The target is a bacterial protein, the cytotoxic translational repressor of a toxin-antitoxin stability system.

Target sequence: MYRIAWTRKAQKQLLAIAHAHRKPIVDAVEGLAQWPGCQNVRNLVNRDGYRLRVGRYRVLFTVHEGECHIIQVEEVKKRDERTY

Starting antibody Fv, with heavy (HC) and light (LC) chains each numbered sequentially: VH: QVQLVESGGGVVRPGRSLRLSCAASGFAFRKFDMNWVRQAPGKGLEWVAYIDNEGDDKYYRDSVKGRFTISRDDSKNTLYLQMNSLRTEDTAVYYCARIFYEFGPDLGPFYYLDVWGLGTTVTVSS VL: DIVMTQSPLSLSVTPGEPASISCRSSQSLLNKEGNSYLDWYLQKPGHSPQLLIYLNSNRFSGVPDRFSGSGSGTEYTLKISRVEAEDVGVYYCMQTRQDPITFGQGTKLEIK

Predicted starting complex, target first:
Amino acid sequence: MYRIAWTRKAQKQLLAIAHAHRKPIVDAVEGLAQWPGCQNVRNLVNRDGYRLRVGRYRVLFTVHEGECHIIQVEEVKKRDERTY
Amino acid sequence: QVQLVESGGGVVRPGRSLRLSCAASGFAFRKFDMNWVRQAPGKGLEWVAYIDNEGDDKYYRDSVKGRFTISRDDSKNTLYLQMNSLRTEDTAVYYCARIFYEFGPDLGPFYYLDVWGLGTTVTVSS
Amino acid sequence: DIVMTQSPLSLSVTPGEPASISCRSSQSLLNKEGNSYLDWYLQKPGHSPQLLIYLNSNRFSGVPDRFSGSGSGTEYTLKISRVEAEDVGVYYCMQTRQDPITFGQGTKLEIK
Repeated sequence: MYRIAWTRKAQKQLLAIAHAHRKPIVDAVEGLAQWPGCQNVRNLVNRDGYRLRVGRYRVLFTVHEGECHIIQVEEVKKRDERTY
Repeated sequence: QVQLVESGGGVVRPGRSLRLSCAASGFAFRKFDMNWVRQAPGKGLEWVAYIDNEGDDKYYRDSVKGRFTISRDDSKNTLYLQMNSLRTEDTAVYYCARIFYEFGPDLGPFYYLDVWGLGTTVTVSS
Repeated sequence: DIVMTQSPLSLSVTPGEPASISCRSSQSLLNKEGNSYLDWYLQKPGHSPQLLIYLNSNRFSGVPDRFSGSGSGTEYTLKISRVEAEDVGVYYCMQTRQDPITFGQGTKLEIK
């Protein structure tokens, strides 16, 4: 089972999101502890790491194995629904 | 096993320099922000310096600014503290500590120092 | 800087008896959401510090029920309901409300 760690950057990004939207994100991130049996995850293109989809939000994370199994939440971003 | 091991302490006269090392093992060192914390003989704990995981942001307690430099070498899983112009007031056990960031049950952000080394002793005396 | 003041600086407790340690801050440790950014650490003899309580009242994983934290604003208390021999050491409060983080002076707990 993986321990969930946050970068300082990701923590600040979540706090900038409206309070009502934070719980679904945190709950979905807590579900990553069951890695690799997780839903709504895709590999990032052309880089190491993964993204977790939570509604309009994306959670970028990396997976680290060793004597301690860590999932590092790197960023929490809002996807712009209008893209040119 | 997650482990931090400090080294490089010693006895030196005021005005001299020492470099402390903190060897990390058992975790992805490059992903974690780190602190140095010290404890003078018979005194409490005192934060000394901070470095973020990328090595870009560094902060120091006022009494060591300009004299101490925190750095990291992620290829060697090692945190450093370069201590120049040492003073008798810098006499302490120096710990490195890993910073762990979380959210609590009420979604409040917090962090704590979850892994500490056993410390290395620096004595600055005439 | 936020000054953290602990009281008492030393106490001696008979096993099975309660202990109480106070921590006062020079400024409020509350944020706008009502969280108190006050943690408690224990440094056992010959060991490095270990986290006991985070955000005033939450026990860290593996910390026994006999430890509890309470308080708000500028005044905080760590209680041990029934002191055991393994509880010997120095207890520190630490604030993370404002950089730089700061610690209390420590409270040495001994068994009498």

All structures and binding outcomes here were computed, and none was tested in an experiment.

## Trial 1: HC F110Q

HC Phe110, in CDR-H3, only grazed target Gln11. Replacing it with glutamine was predicted to leave binding about the same, so the starting design remained the reference, the best so far and the base for the next trial. The glutamine made a backbone hydrogen bond to target Gln11, a kind of contact that needs no particular side chain.

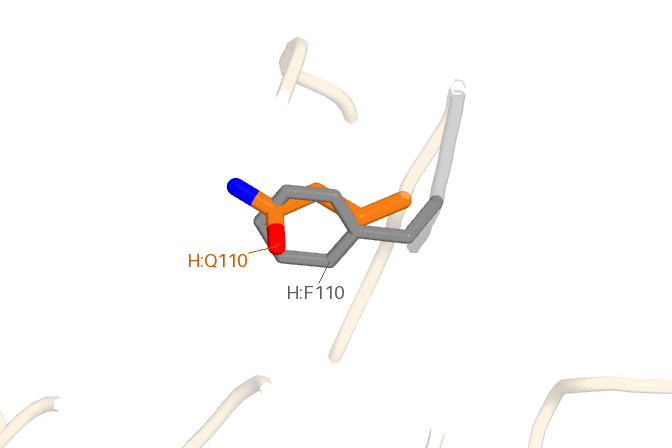
HC F110Q, with the old side chain in gray and the new in orange; target residues, blue in close-ups, are too distant to appear here. Only one of the repeated predictions is pictured each time, with dashes for its possible hydrogen bonds; the description keeps to bonds found in a majority of the models.

## Trial 2: HC E102Q

HC Glu102, also in CDR-H3, formed a backbone hydrogen bond with target Gln11. Its replacement by glutamine was computed to be neutral and was not kept. The bond survived, suggesting that the negative charge mattered little.

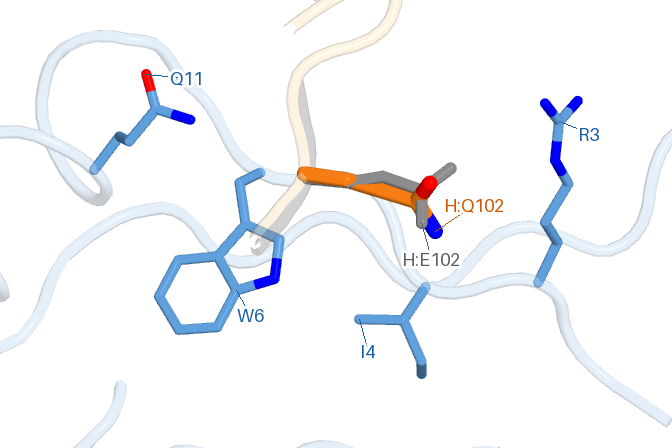
HC E102Q beside target Arg3, Ile4, Trp6 and Gln11.

## Trial 3: HC P109G

HC Pro109 in CDR-H3 rested against target Leu15. Changing it to glycine was predicted to improve binding, and this design became the reference.

Glycine only brushed target Gln11 and Leu15, but backbone hydrogen bonds appeared from HC Asp106 to target His19 and from HC Leu107 to target Arg22, while the one between HC Tyr101 and target Trp6 was lost. Removing proline's rigid ring may have let the loop settle more comfortably.

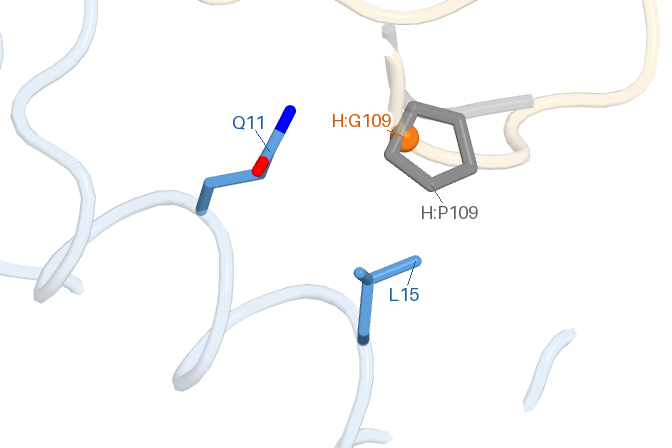
HC P109G with target Gln11 and Leu15.

## Trial 4: HC F32Y

In CDR-H1, HC Phe32 lay against target Ala5 and Ile70. Adding a hydroxyl to make tyrosine was expected to hurt, so phenylalanine stayed. The new ring sat only loosely by target Ala5, Ile70 and Gln72, and HC Ala28 and Lys31 lost their packing against target His64. A polar tip probably suited this hydrophobic patch poorly.

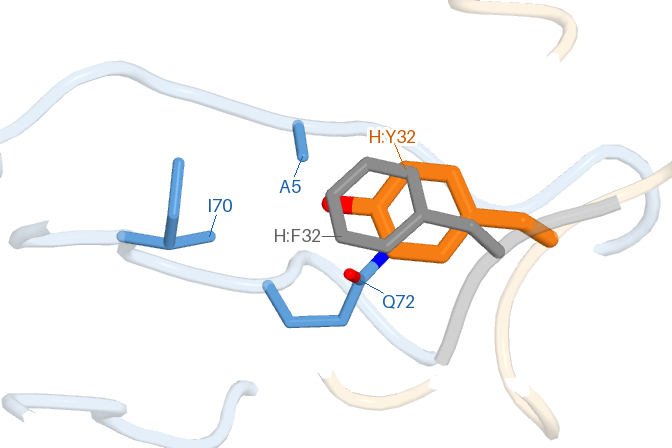
HC F32Y near target Ala5, Ile70 and Gln72.

## Trial 5: HC Y101R

HC Tyr101 in CDR-H3, which contacted target Trp6, Arg8 and Gln11, was changed to arginine. The replacement was predicted to strengthen binding greatly and was carried forward.

Arginine kept those contacts, restored the backbone-to-backbone hydrogen bond with target Trp6 and added a hydrogen bond to target Gln11. Nearby, HC Phe100 gained contact with target Ile70. A long, flexible side chain that could both pack and donate hydrogen bonds apparently outweighed the cost of a positive charge close to target Arg8.

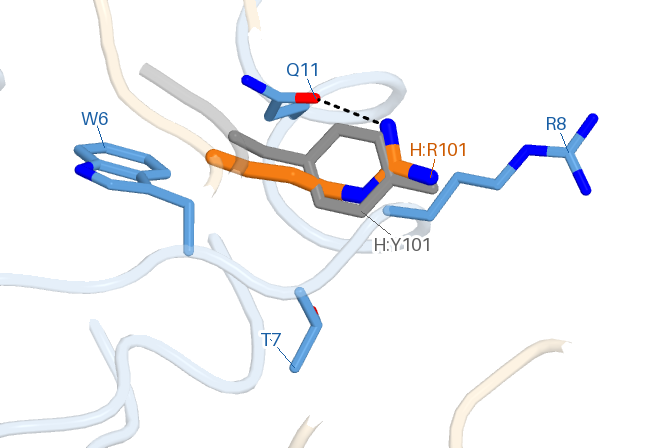
HC Y101R with target Trp6, Thr7, Arg8 and Gln11.

## Trial 6: LC N58Y

LC Asn58 in CDR-L2 had no lasting contact with the target. Tyrosine in its place was expected to make little difference, and the reference stood. The larger side chain found no steady partner either, which likely explains the result.

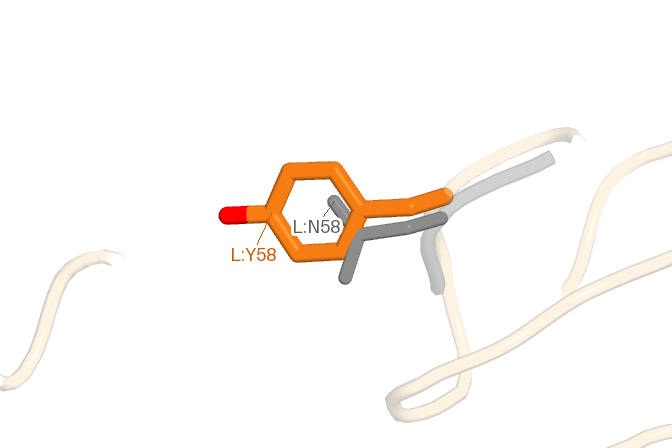
HC and target contacts aside, LC N58Y is shown with no target residue near enough to draw.

## Trial 7: HC G109Q

HC Gly109, in light contact with target Gln11 and Leu15, was replaced by glutamine. This was computed to be unfavorable, and glycine was retained.

Glutamine pressed more closely against both residues, yet the salt bridge from LC Glu33 to target Arg22 disappeared, as did the contact between HC Phe100 and target Ile70. Filling the space may have disturbed the fit elsewhere.

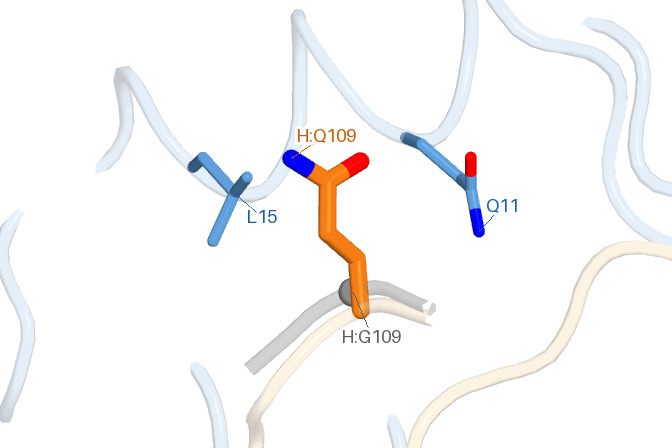
HC G109Q beside target Gln11 and Leu15.

## Trial 8: HC R30K

HC Arg30 in CDR-H1 just reached target His64. With lysine there, predicted binding was essentially unchanged, and so was the reference. Lysine made no consistent contact, implying that the original touch contributed little.

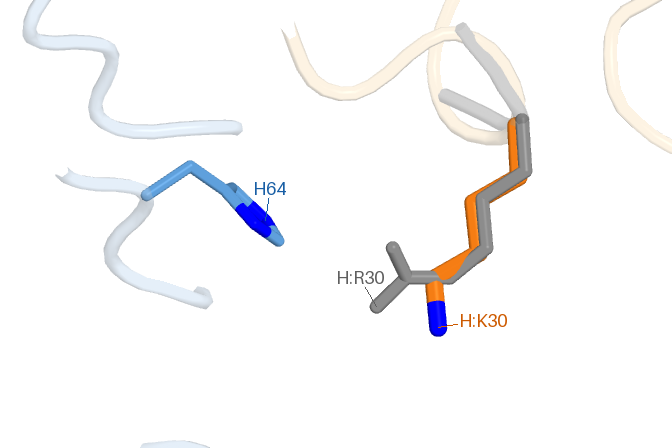
HC R30K near target His64.

## Trial 9: HC N53Y and LC E33Y

Tyrosine replaced both HC Asn53 in CDR-H2, which skimmed target Thr7, and LC Glu33 in CDR-L1, which formed a salt bridge with target Arg22. Together they were predicted to destabilize the complex, and neither was kept.

HC Tyr53 leaned on target Thr7 and Arg8, while LC Tyr33 met target His19. The new packing may not have repaid the lost salt bridge, although neither replacement was tried alone.

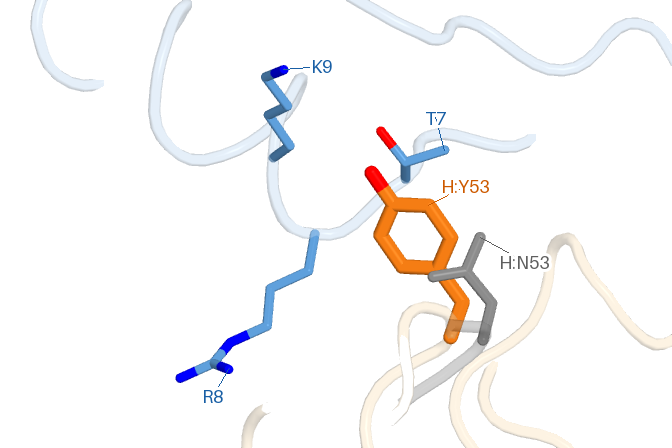
HC N53Y with target Thr7, Arg8 and Lys9.

## Trial 10: HC F100Q

HC Phe100 in CDR-H3 lay across target Arg3, Ile4, Ala5 and Ile70, all strand residues. Glutamine here was predicted to impair binding severely, leaving the reference in place. The complex could not be modelled with confidence, so there were no new contacts to read. Plausibly, a flexible polar side chain could not cover this surface as the broad ring had.

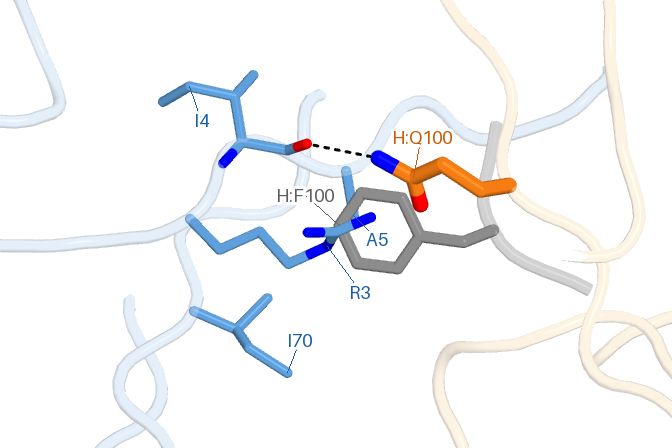
HC F100Q with target Arg3, Ile4, Ala5 and Ile70.

## Trial 11: HC Y50W

HC Tyr50 in CDR-H2, in glancing contact with target Arg8, was enlarged to tryptophan. The replacement was predicted to weaken binding and was dropped. Tryptophan did settle against target Arg8, while HC Phe100 lost touch with target Ile70. These small shifts did not clearly explain the result.

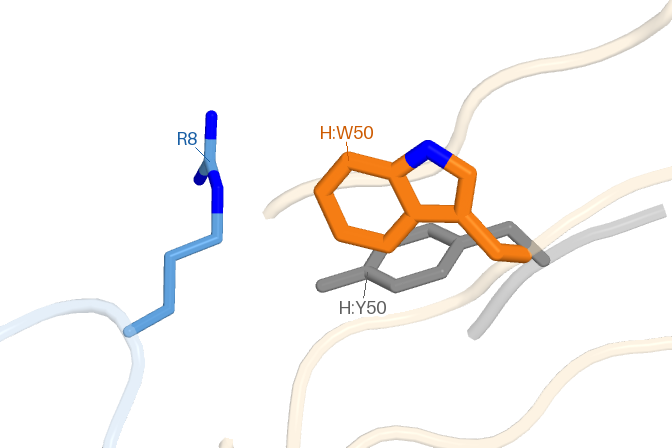
HC Y50W beside target Arg8.

## Trial 12: HC R98P and G109T

In CDR-H3, proline replaced HC Arg98, which sat near the like-charged target Arg3, and threonine replaced HC Gly109, which grazed target Gln11 and Leu15. The pair was computed to be highly unfavorable, and the reference held.

Proline made no stable contact, and threonine nestled against target Gln11. HC Arg101 lost its hydrogen bond to that residue, and HC Phe100 lost contact with target Ile4. Both replacements restrict the backbone, so either could have distorted the loop.

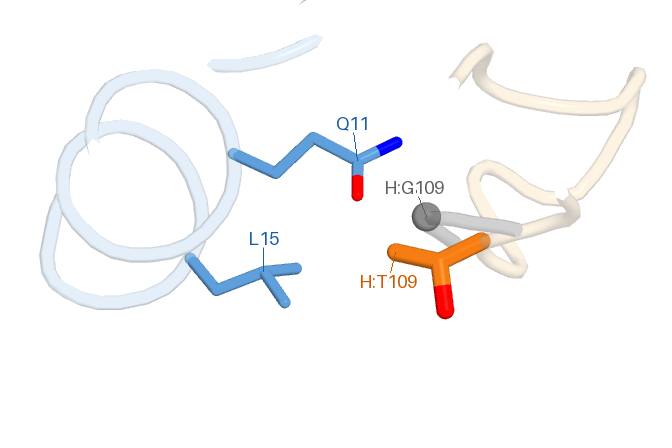
HC G109T with target Gln11 and Leu15.

## Trial 13: HC E102D

HC Glu102, with its backbone hydrogen bond to target Gln11, was shortened to aspartate. This was expected to hurt, so glutamate remained. The bond persisted, though HC Phe100 slipped away from target Ile70. Since glutamine had been tolerated, length seemed to matter more than charge, for reasons the contacts left unclear.

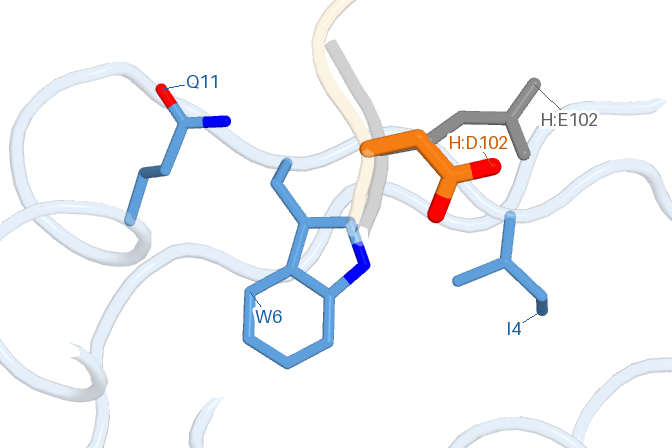
HC E102D near target Ile4, Trp6 and Gln11.

## Trial 14: HC K31Y and LC N58K

HC Lys31 in CDR-H1 lay against target His64 and Gln72, with a backbone hydrogen bond to the latter and a salt bridge to target Glu74. It became tyrosine, while LC Asn58, still without a steady partner, became lysine. The combination was predicted to stabilize the complex, and both replacements entered the reference.

HC Tyr31 spread over target His64, Gln72 and Glu74, trading the salt bridge for a hydrogen bond to the same glutamate. HC Pro105 gained contact with target Val26, while HC Phe32 and Phe100 lost theirs with target Ile70. LC Lys58 made no lasting contact, which makes the tyrosine the likelier contributor, but the trial did not separate them.

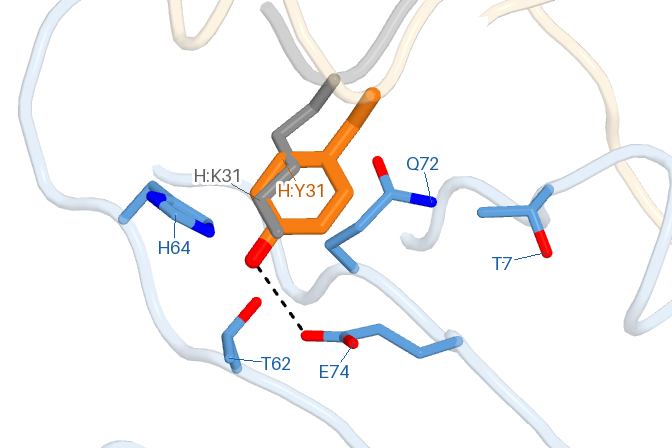
HC K31Y among target Thr7, Thr62, His64, Gln72 and Glu74.

## Trial 15: HC R101Y and P105K

HC Arg101, which touched target Arg8 and hydrogen-bonded to target Trp6 and Gln11, was returned to tyrosine. In the same loop, HC Pro105, resting on target Val26 and Glu30, became lysine. Binding was predicted to weaken sharply, and the pair was discarded.

Tyrosine kept the backbone bond to target Trp6 but lost the Arg8 contact and the Gln11 hydrogen bond. Lysine formed a salt bridge with target Asp27 while approaching the positive target Lys23. Given trial 5, losing arginine probably accounted for at least part of the decline.

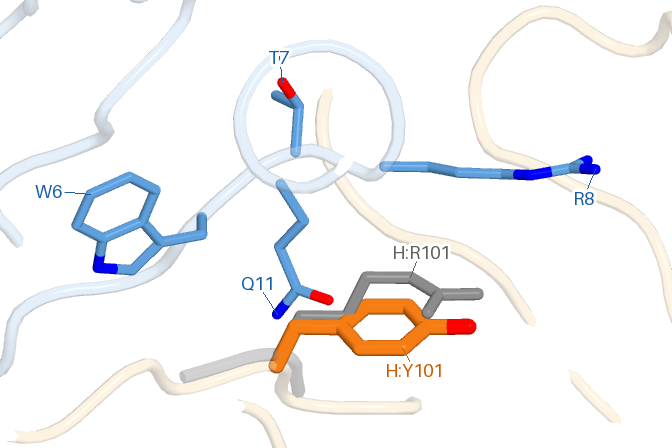
HC R101Y beside target Trp6, Thr7, Arg8 and Gln11.

## Trial 16: HC R101F

Here HC Arg101 alone, with the same contacts to target Trp6, Arg8 and Gln11, was replaced by phenylalanine. This was expected to hurt a great deal, and arginine stayed.

The ring lay against target Gln11 without hydrogen-bonding to it, and HC Glu102 lost its bond to that residue too. The backbone pairing with target Trp6 survived, suggesting that arginine's advantage came from its side chain's wider packing and polar tip.

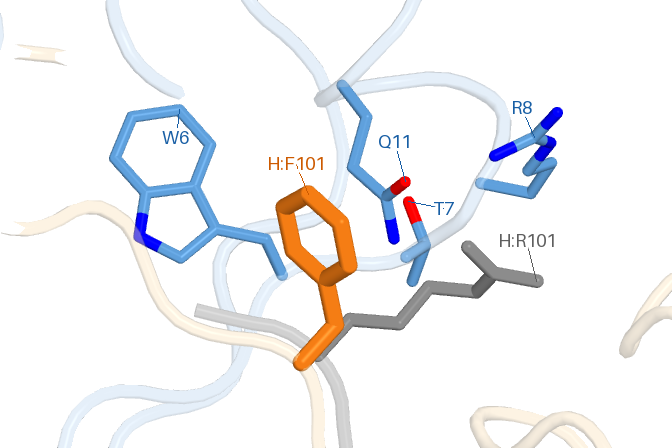
HC R101F with target Trp6, Thr7, Arg8 and Gln11.

## Trial 17: HC F100Q

Glutamine was tried in the updated reference in place of HC Phe100, which now covered target Arg3, Ile4 and Ala5. Once more it was computed to be strongly unfavorable and was not adopted. No reliable binding arrangement emerged, so the replacements from trial 14 apparently could not make up for the missing ring.

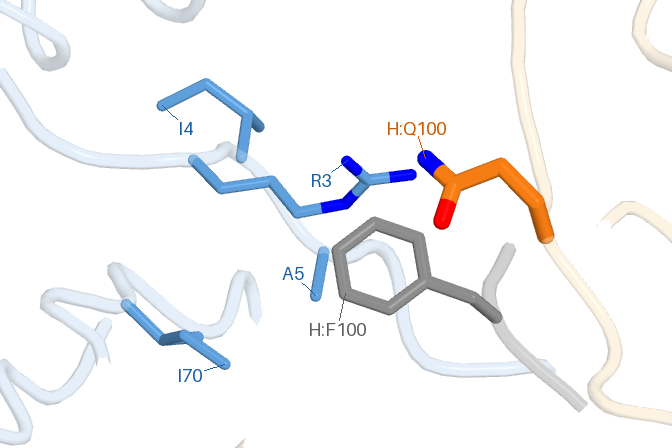
HC F100Q beside target Arg3, Ile4, Ala5 and Ile70.

## What this target wants from a binder

The best design was the reference from trial 14, carrying HC K31Y, Y101R and P109G with LC N58K. It was predicted to bind far better than the starting antibody, and its interface was modelled with confidence.

Final sequence: VH: QVQLVESGGGVVRPGRSLRLSCAASGFAFRYFDMNWVRQAPGKGLEWVAYIDNEGDDKYYRDSVKGRFTISRDDSKNTLYLQMNSLRTEDTAVYYCARIFREFGPDLGGFYYLDVWGLGTTVTVSS VL: DIVMTQSPLSLSVTPGEPASISCRSSQSLLNKEGNSYLDWYLQKPGHSPQLLIYLNSKRFSGVPDRFSGSGSGTEYTLKISRVEAEDVGVYYCMQTRQDPITFGQGTKLEIK

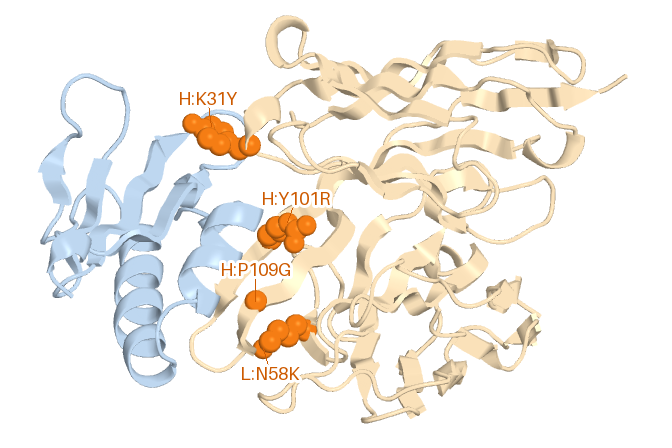
The whole final complex, with the target in pale blue, the binder in pale orange and side chains that differ from the start as orange spheres.

The predictions favored an interface built around CDR-H3. They preferred phenylalanine at HC 100, covering the target strand from Arg3 to Ala5, and arginine at HC 101, lying along target Trp6 and hydrogen-bonding to target Gln11. Glycine did best at HC 109, and HC 102 accepted glutamate or glutamine. HC Phe103 met the hydrophobic target residues Trp6, Leu14, Leu15 and Val26, and HC Tyr112 and Asp114 made polar contacts with target Arg3, though these positions were never varied.

In CDR-H1, the models favored a nonpolar ring at HC 32 beside target Ala5 and, at least alongside LC Lys58, tyrosine at HC 31 reaching target Glu74.

The predictions argued against glutamine at HC 100, tyrosine or phenylalanine at HC 101, aspartate at HC 102, bulk at HC 109 and a hydroxyl at HC 32. Designs with larger aromatics in CDR-H2 also fared worse despite closer contact with target Arg8, so added packing alone was a poor guide to predicted binding.